# Side-chain replacements in a minibinder against beta-hydroxyacyl-ACP dehydratase

The target is beta-hydroxyacyl-ACP dehydratase from Bacillaceae.

Target sequence: MIDIQSVLPHRYPFLLIDQVVCKEELTYAKGIKLVSRGDWFMNRNEENPKMPEVLILEAIGQLGAFVLPEKEKSLGLLSGVRNVRFFHSVHPGDQLDLEFEIIKLRSQAFKGRGTASVNGLKVAEVEEITVSYLRS

Starting binder sequence: SNINSLILIYMLEQQGKIEDARKLQDLMDKLLAILEEMFGMEEETPEIKARYEKQMNRVFKKMEEIEERQ

Backbone model:
């Protein structure tokens, strides 16, 4: 089990990945977000609130950091997205299954693609995410 | 810090700090422009790496200044 906090040094904002299920360095990662009514972004006054779409994107981007080698401490920053689609809303009780795949690498940034699914049904996809980072 | 730019923008907007959210969005756009130019280079020589690292650090520092005010 990958220690999520050892890869994503915490400052501000909050971590949106509950578990990294598997990964292959510089290639691919899969992760999970357990969506809860108690999540900070949920409107507790709504009977059936939804996870804001922008935060689904952030979760996909955060998963991307786990594709980097563990020995490299990085300050990762989602810097751009292209061709984003949202197909279904995400609600408390859902398990958000996240996938991220590297497309192109540079020393200070990478591009990848990602998806989010619930019970095998795709709820979001991003054709291109650009993540930048500073090596320490 | 970590991959958190969309969360910061989202929270600033929720707090009614629209000007700070806009400034952060503009810095994100600048960073993306730098990265797109870098990705368009055929070769990543040490000179090219250093040049883009300097530009990225300048933008990243300004983003950190906004974050630290929160």
């Amino acid at each position: 089990m990958i220690d999520i906090q050892s890869v994503l040094p915490h400052r501000y904002p909050f971590l949106l990945i509950d578990q990294v299920v598997c990964k292959e360095e510089l290639t691919y990662a899969k992760g999970i977000k357990l969506v809860s009514r108690g999540d900070w972004f949920m409107n507790r006054n709504e009977e059936n609130p939804k996870m804001p779409e922008v935060l689904i994107l952030e979760a996909i981007g955060q998963l991307g950091a786990f594709v980097l080698p563990e020995k490299e401490k990085s300050l990762g920053l989602l810097s751009g997205v292209r061709n984003v689609r949202f197909f279904h809303s995400v609600h408390p009780g859902d398990q958000l299954d996240l996938e991220f795949e590297i497309i192109k690498l540079r020393s200070q940034a990478f591009k990848g693609r990602g998806t989010a699914s619930v019970n095998g049904l795709k709820v979001a996809e991003v054709e291109e995410i650009t993540v930048s980072y500073l090596r320490s | 810090s970590n991959i958190n730019s969309l969360i910061l923008i989202y929270m600033l907007e929720q707090q009614g700090k629209i000007e700070d959210a806009r400034k952060l969005q503009d810095l994100m756009d600048k960073l993306l422009a730098i990265l797109e130019e870098m990705f368009g280079m055929e070769e990543e020589t040490p000179e090219i790496k250093a040049r883009y690292e300097k530009q990225m650090n300048r933008v990243f520092k300004k983003m950190e200044e906004i974050e630290e005010r929160q």

All structures and outcomes described here are computed predictions, and binding has not been measured.

## Glutamate in place of Leu32

With glutamate in place of Leu32 in helix 2, the candidate is a better predicted binder than the starting design. Leucine touches target Gly80 and Thr130, whereas glutamate keeps only Gly80. A polar side chain may suit this part of the target's sheet, although no new bond explains the gain. The candidate becomes the parent, the design on which further replacements are made.

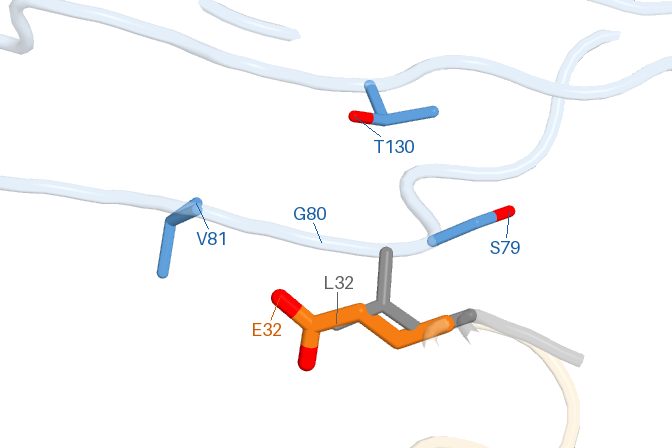
Binder Leu32 (gray) and its glutamate replacement (orange), with target Ser79, Gly80, Val81 and Thr130 (blue). The close-ups each come from a single predicted structure, whose polar contacts are dashed; the text goes by what most predictions agree on, which may be fewer bonds.

## Phenylalanine in place of Leu31

Phenylalanine in place of Leu31 reduces predicted binding. From helix 2, leucine rests against target Ser79. The ring also reaches Leu77 and Ser132, and binder Met56 gains contact with target Leu134. The added contacts do not help, possibly because the rigid ring alters how the helix sits on the sheet. Leu31 stays.

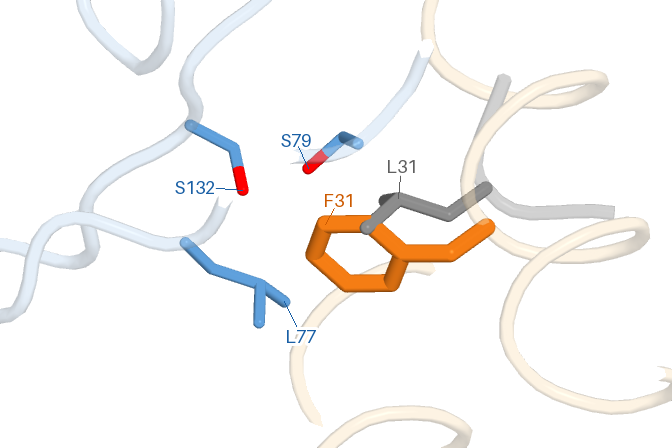
Phenylalanine in place of binder Leu31, with target Leu77, Ser79 and Ser132.

## Asparagine in place of Gln70

Predicted binding is essentially unchanged with asparagine in place of Gln70, the binder's last residue. Glutamine touches target His10 and forms a backbone hydrogen bond with it, while the shorter asparagine has no lasting contact. This terminal interaction appears to contribute little, and the parent is kept.

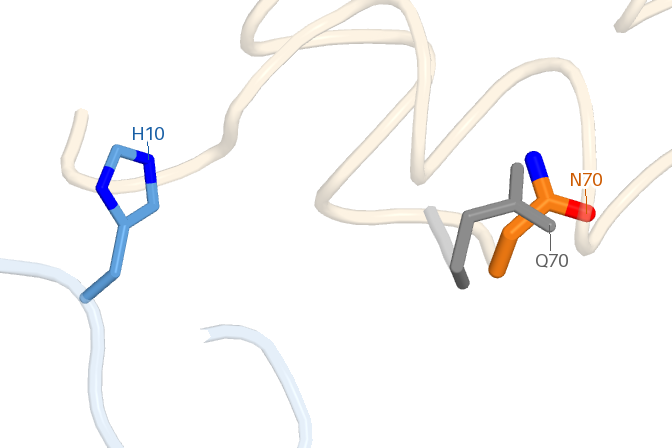
Asparagine in place of binder Gln70, with target His10.

## Isoleucine in place of Phe39

Isoleucine in place of Phe39 gives a far poorer predicted binder. In helix 2, phenylalanine lies against target Lys104, Arg106, Ala109, Phe110 and Lys111, with backbone hydrogen bonds to Lys104 and Arg106. Isoleucine loses Ala109, Phe110 and the bond to Lys104. Binder Met38 also parts from target Arg106, although binder Asn4 gains a hydrogen bond to target His10. The shorter, branched side chain probably cannot fill the space the ring occupies, and Phe39 is retained.

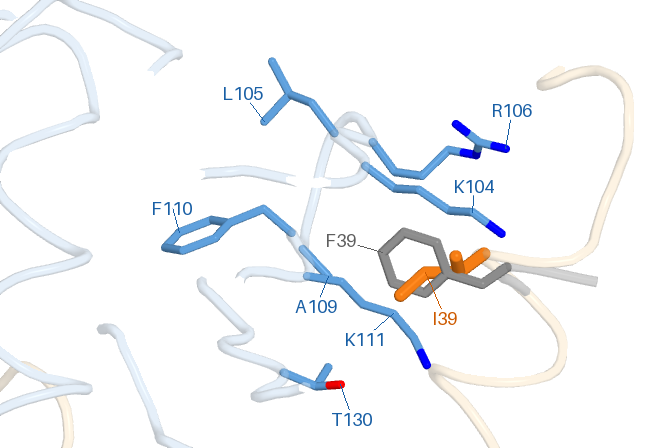
Isoleucine in place of binder Phe39, with target residues including Lys104, Arg106, Ala109, Phe110 and Lys111.

## Valine in place of Leu8

Valine in place of the binder's Leu8 leaves computed binding about level. Neither side chain engages the target consistently from this position in helix 1, which may explain why the smaller one is tolerated. The replacement is not carried forward.

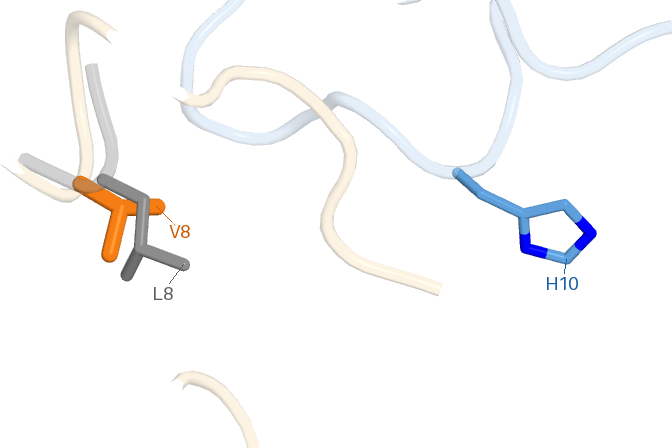
Valine in place of binder Leu8, with target His10.

## Proline in place of Ser5

The modelled interface improves with proline in place of Ser5. Serine's hydrogen bond to the backbone of target Leu78 gives way to nonpolar contact with Leu77. Elsewhere, binder Ile7 loses target Leu16, and binder Met63 loses target Leu77. Proline is well suited to the first turn of a helix, so it may steady the start of helix 1 while covering a hydrophobic surface. This candidate becomes the parent.

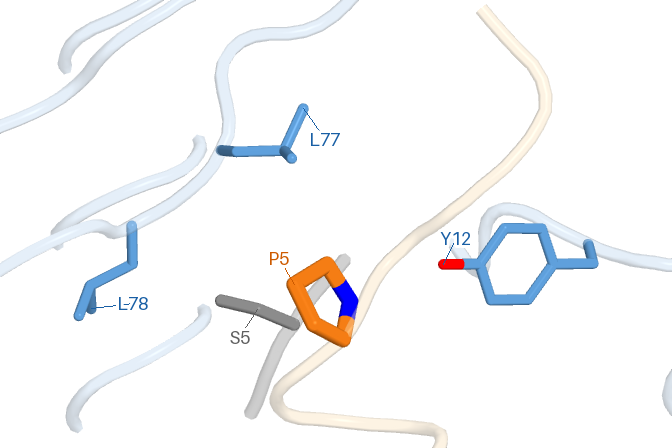
Proline in place of binder Ser5, with target Tyr12, Leu77 and Leu78.

## Tyrosine in place of Leu35

With tyrosine in place of Leu35, computed binding goes down sharply. Leucine in helix 2 sits against target Thr130 and Ser132. Tyrosine keeps these neighbours, adds Ser79 and Ala109, and forms a hydrogen bond to Ser132. The contacts alone do not explain the drop, but the ring may be too bulky for the gap between helix and sheet. The parent keeps Leu35.

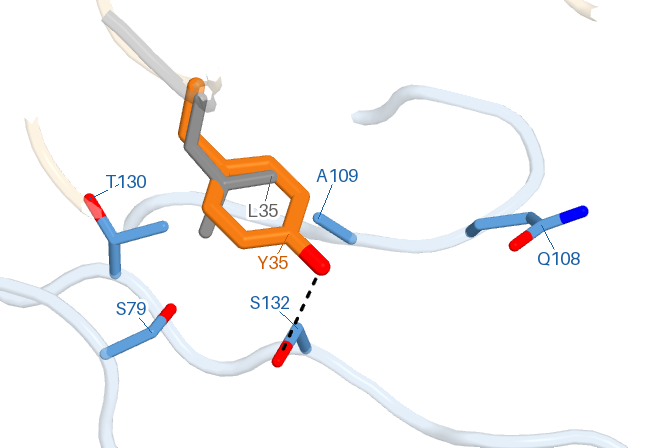
Tyrosine in place of binder Leu35, with target Ser79, Gln108, Ala109, Thr130 and Ser132.

## Phenylalanine in place of Tyr10

Phenylalanine in place of Tyr10 makes no clear difference to predicted binding. Either ring extends from helix 1 to target Trp40, Pro52, Val54 and Leu55. This hydrophobic patch seems to have little use for the hydroxyl group. Tyr10 remains.

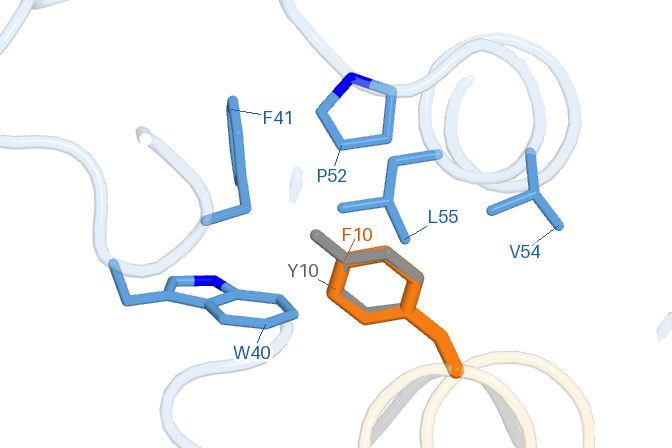
Phenylalanine in place of binder Tyr10, with target Trp40, Phe41, Pro52, Val54 and Leu55.

## Threonine in place of Leu6

Predicted binding is stronger with threonine in place of Leu6 in helix 1. Leucine contacts target Val54 and Glu58, and threonine only Glu58. A small, polar side chain is plausibly a better neighbour for the charged glutamate, though no hydrogen bond between them is seen. Thr6 joins Glu32 and Pro5 in the parent.

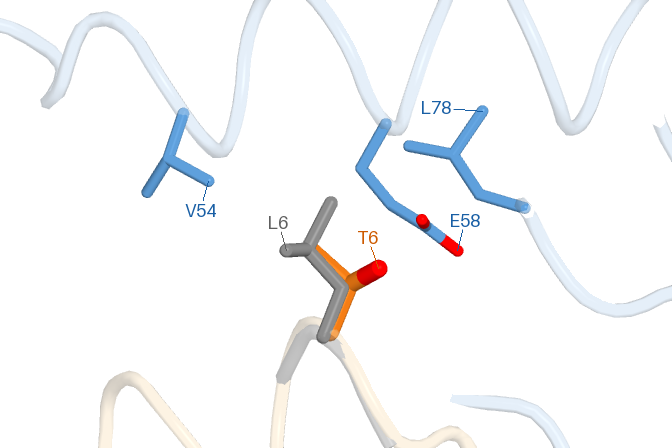
Threonine in place of binder Leu6, with target Val54, Glu58 and Leu78.

## Tryptophan in place of Glu36

The modelled interface deteriorates with tryptophan in place of Glu36. This helix 2 glutamate forms a salt bridge with target Lys111, despite lying near the negatively charged Glu128. Tryptophan leans against target Arg82 instead, while binder Phe39 gains target Thr130 and binder Met11 loses target Leu8. Losing the salt bridge probably costs more than is gained by relieving the repulsion. Glu36 is kept.

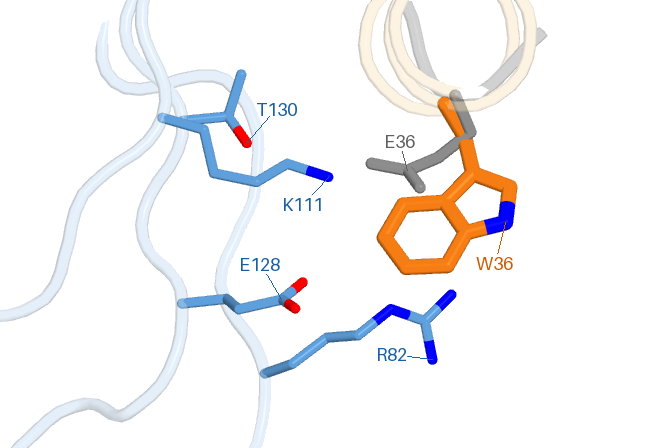
Tryptophan in place of binder Glu36, with target Arg82, Lys111, Glu128 and Thr130.

## Tyrosine in place of Asn57

Tyrosine in place of Asn57 leaves predicted binding much as it is. Both residues only graze target Leu134 from helix 3, so the larger side chain appears to find nothing more to hold. Binder Tyr10 picks up contact with target Leu55 without evident benefit, and the parent stands.

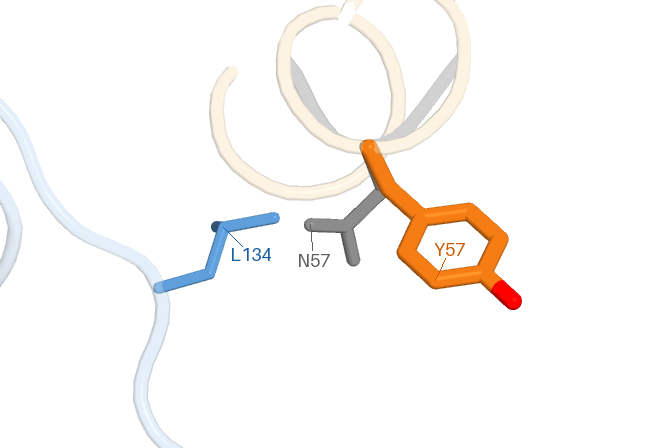
Tyrosine in place of binder Asn57, with target Leu134.

## Valine in place of Tyr52

Computed binding goes up with valine in place of Tyr52 in helix 3. Tyrosine has no stable partner on the target, whereas valine meets Gln108. Binder Lys49 exchanges its contact with target Ser107 for a backbone hydrogen bond to Gln108, which binder Glu53 no longer touches. Binder Glu32 takes over from Leu31 at target Ser79, and binder Tyr10 gains target Leu55. These scattered changes suggest that the smaller residue lets the binder settle differently against the target loop. Val52 is carried forward.

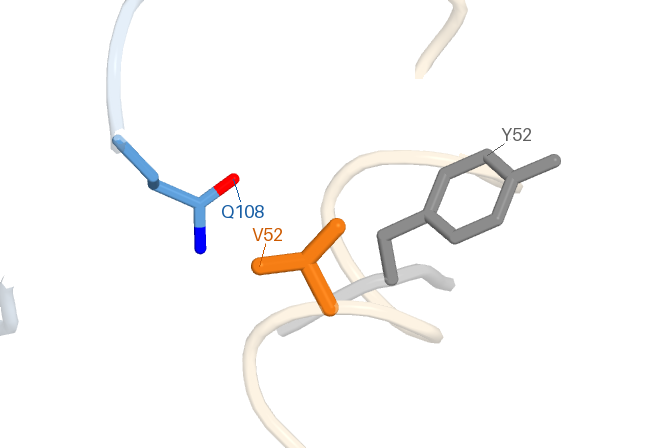
Valine in place of binder Tyr52, with target Gln108 and the old binder superimposed on the new pose.

## Alanine in place of Glu68

With alanine in place of Glu68, the candidate is about as good a predicted binder as the parent. Neither residue maintains contact with the target, so the charge at this position late in helix 3 seems unimportant to the interface. Glu68 stays.

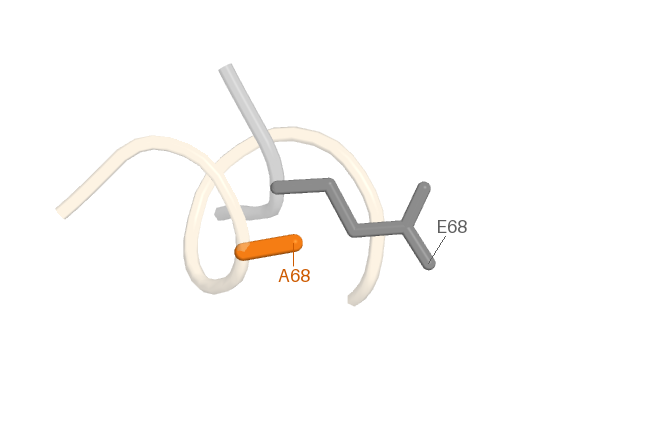
Alanine in place of binder Glu68, with no target residue near enough to be drawn.

## Phenylalanine in place of Thr6

Phenylalanine in place of Thr6 makes predicted binding much weaker. Threonine touches only target Glu58, while the ring also reaches Val54 and Leu78. The predictions thus rank threonine above both leucine and phenylalanine at this helix 1 position, suggesting that hydrophobic bulk crowds the site or screens Glu58 from water. The parent retains Thr6.

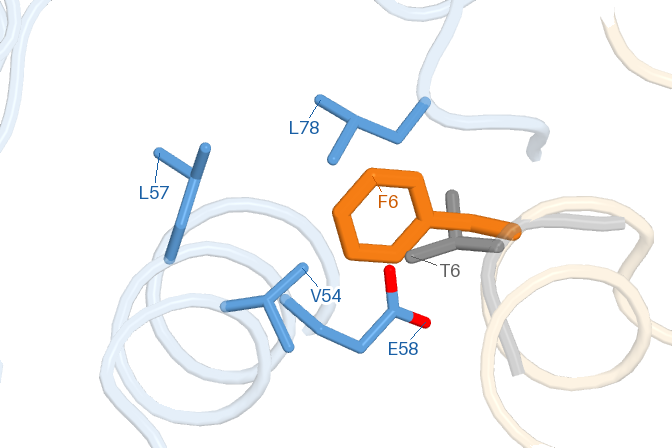
Phenylalanine in place of binder Thr6, with target Val54, Leu57, Glu58 and Leu78.

## Aspartate in place of Glu67

Computed binding holds steady with aspartate in place of Glu67 in helix 3. Glutamate just brushes target Ile4, and aspartate, with the same charge on a shorter side chain, makes no regular contact. So marginal an interaction appears dispensable. The replacement is not adopted.

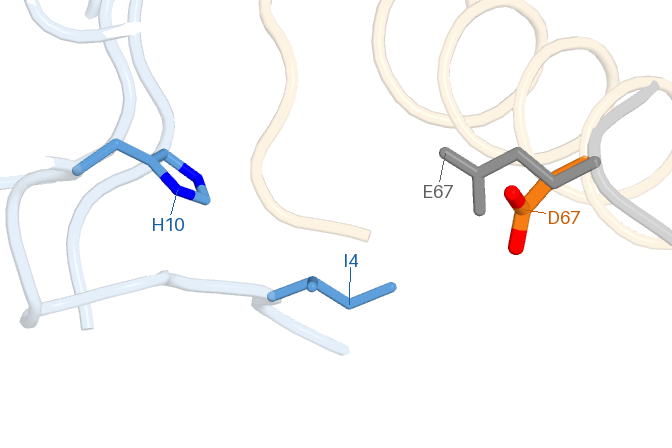
Aspartate in place of binder Glu67, with target Ile4 and His10.

## Serine in place of Glu67

Serine in place of Glu67 also leaves predicted binding about the same. The faint contact with target Ile4 disappears, as does the backbone hydrogen bond between binder Phe39 and target Lys104. Together with the aspartate result, this suggests that neither length nor charge matters much at position 67. The parent is kept.

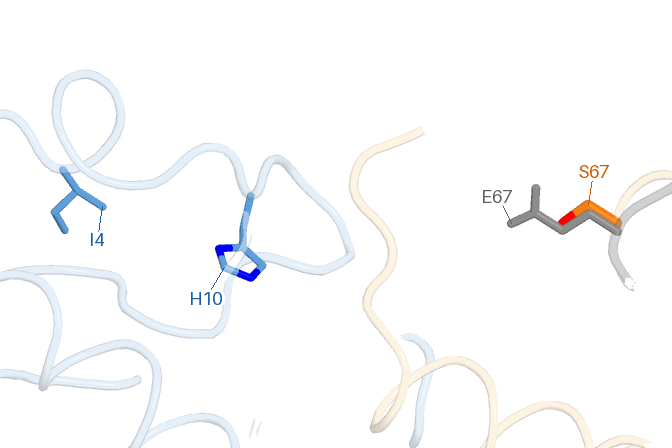
Serine in place of binder Glu67, with target Ile4 and His10.

## Alanine in place of Met28

Alanine in place of Met28 yields a poorer predicted binder. Methionine stretches from helix 2 to target Leu77, while alanine falls short of the target. The loss of hydrophobic contact is the likely cause, and Met28 is retained.

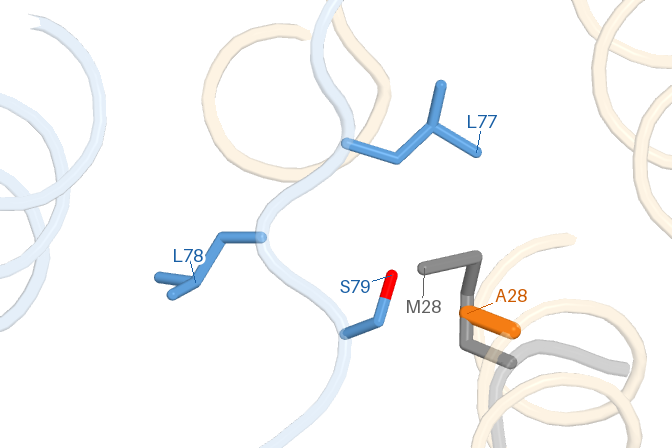
Alanine in place of binder Met28, with target Leu77, Leu78 and Ser79.

## The final design and what the predictions favor

The best design carries proline in place of Ser5, threonine in place of Leu6, glutamate in place of Leu32 and valine in place of Tyr52. It is a far better predicted binder than the starting design, and its interface is modelled with confidence.

Final binder sequence: SNINPTILIYMLEQQGKIEDARKLQDLMDKLEAILEEMFGMEEETPEIKARVEKQMNRVFKKMEEIEERQ

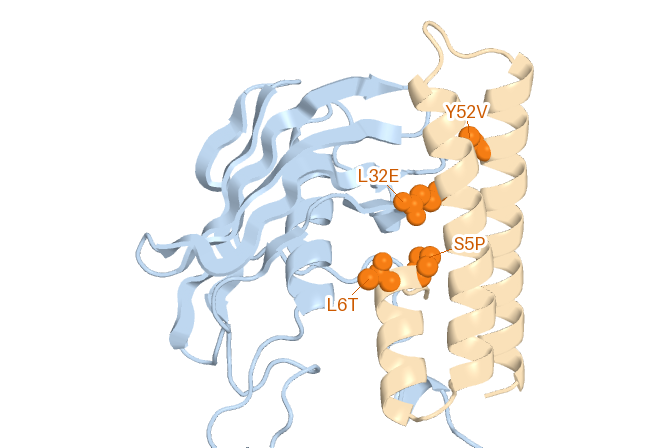
The final complex, with the target pale blue, the binder pale orange and the side chains that differ from the start as orange spheres.

Along binder helix 2, the predictions favor side chains matched in size to the target's sheet. They prefer an aromatic ring at 39 against target Ala109 and Phe110, leucines at 31 and 35, and a long hydrophobic residue at 28 to reach target Leu77. Glutamate is favored at 32, and at 36, where it pairs with target Lys111.

In helix 1, they favor proline at 5 and a small polar residue at 6 beside target Glu58. Binder Ile7, Met11 and either aromatic ring tried at 10 cover the patch around target Trp40. In helix 3, compact valine is preferred at 52, against target Gln108. Binder Met56 and Phe60 cover target Leu77 and Leu134, although no replacement tests them. Binder positions 8, 57, 67, 68 and 70 are indifferent to the replacements tried.

The changes to avoid, on these predictions, are aromatic bulk at 6, 31, 35 or 36 and smaller side chains at 28 or 39. A side chain of suitable size and polarity appears to matter more to this target than one that touches more residues.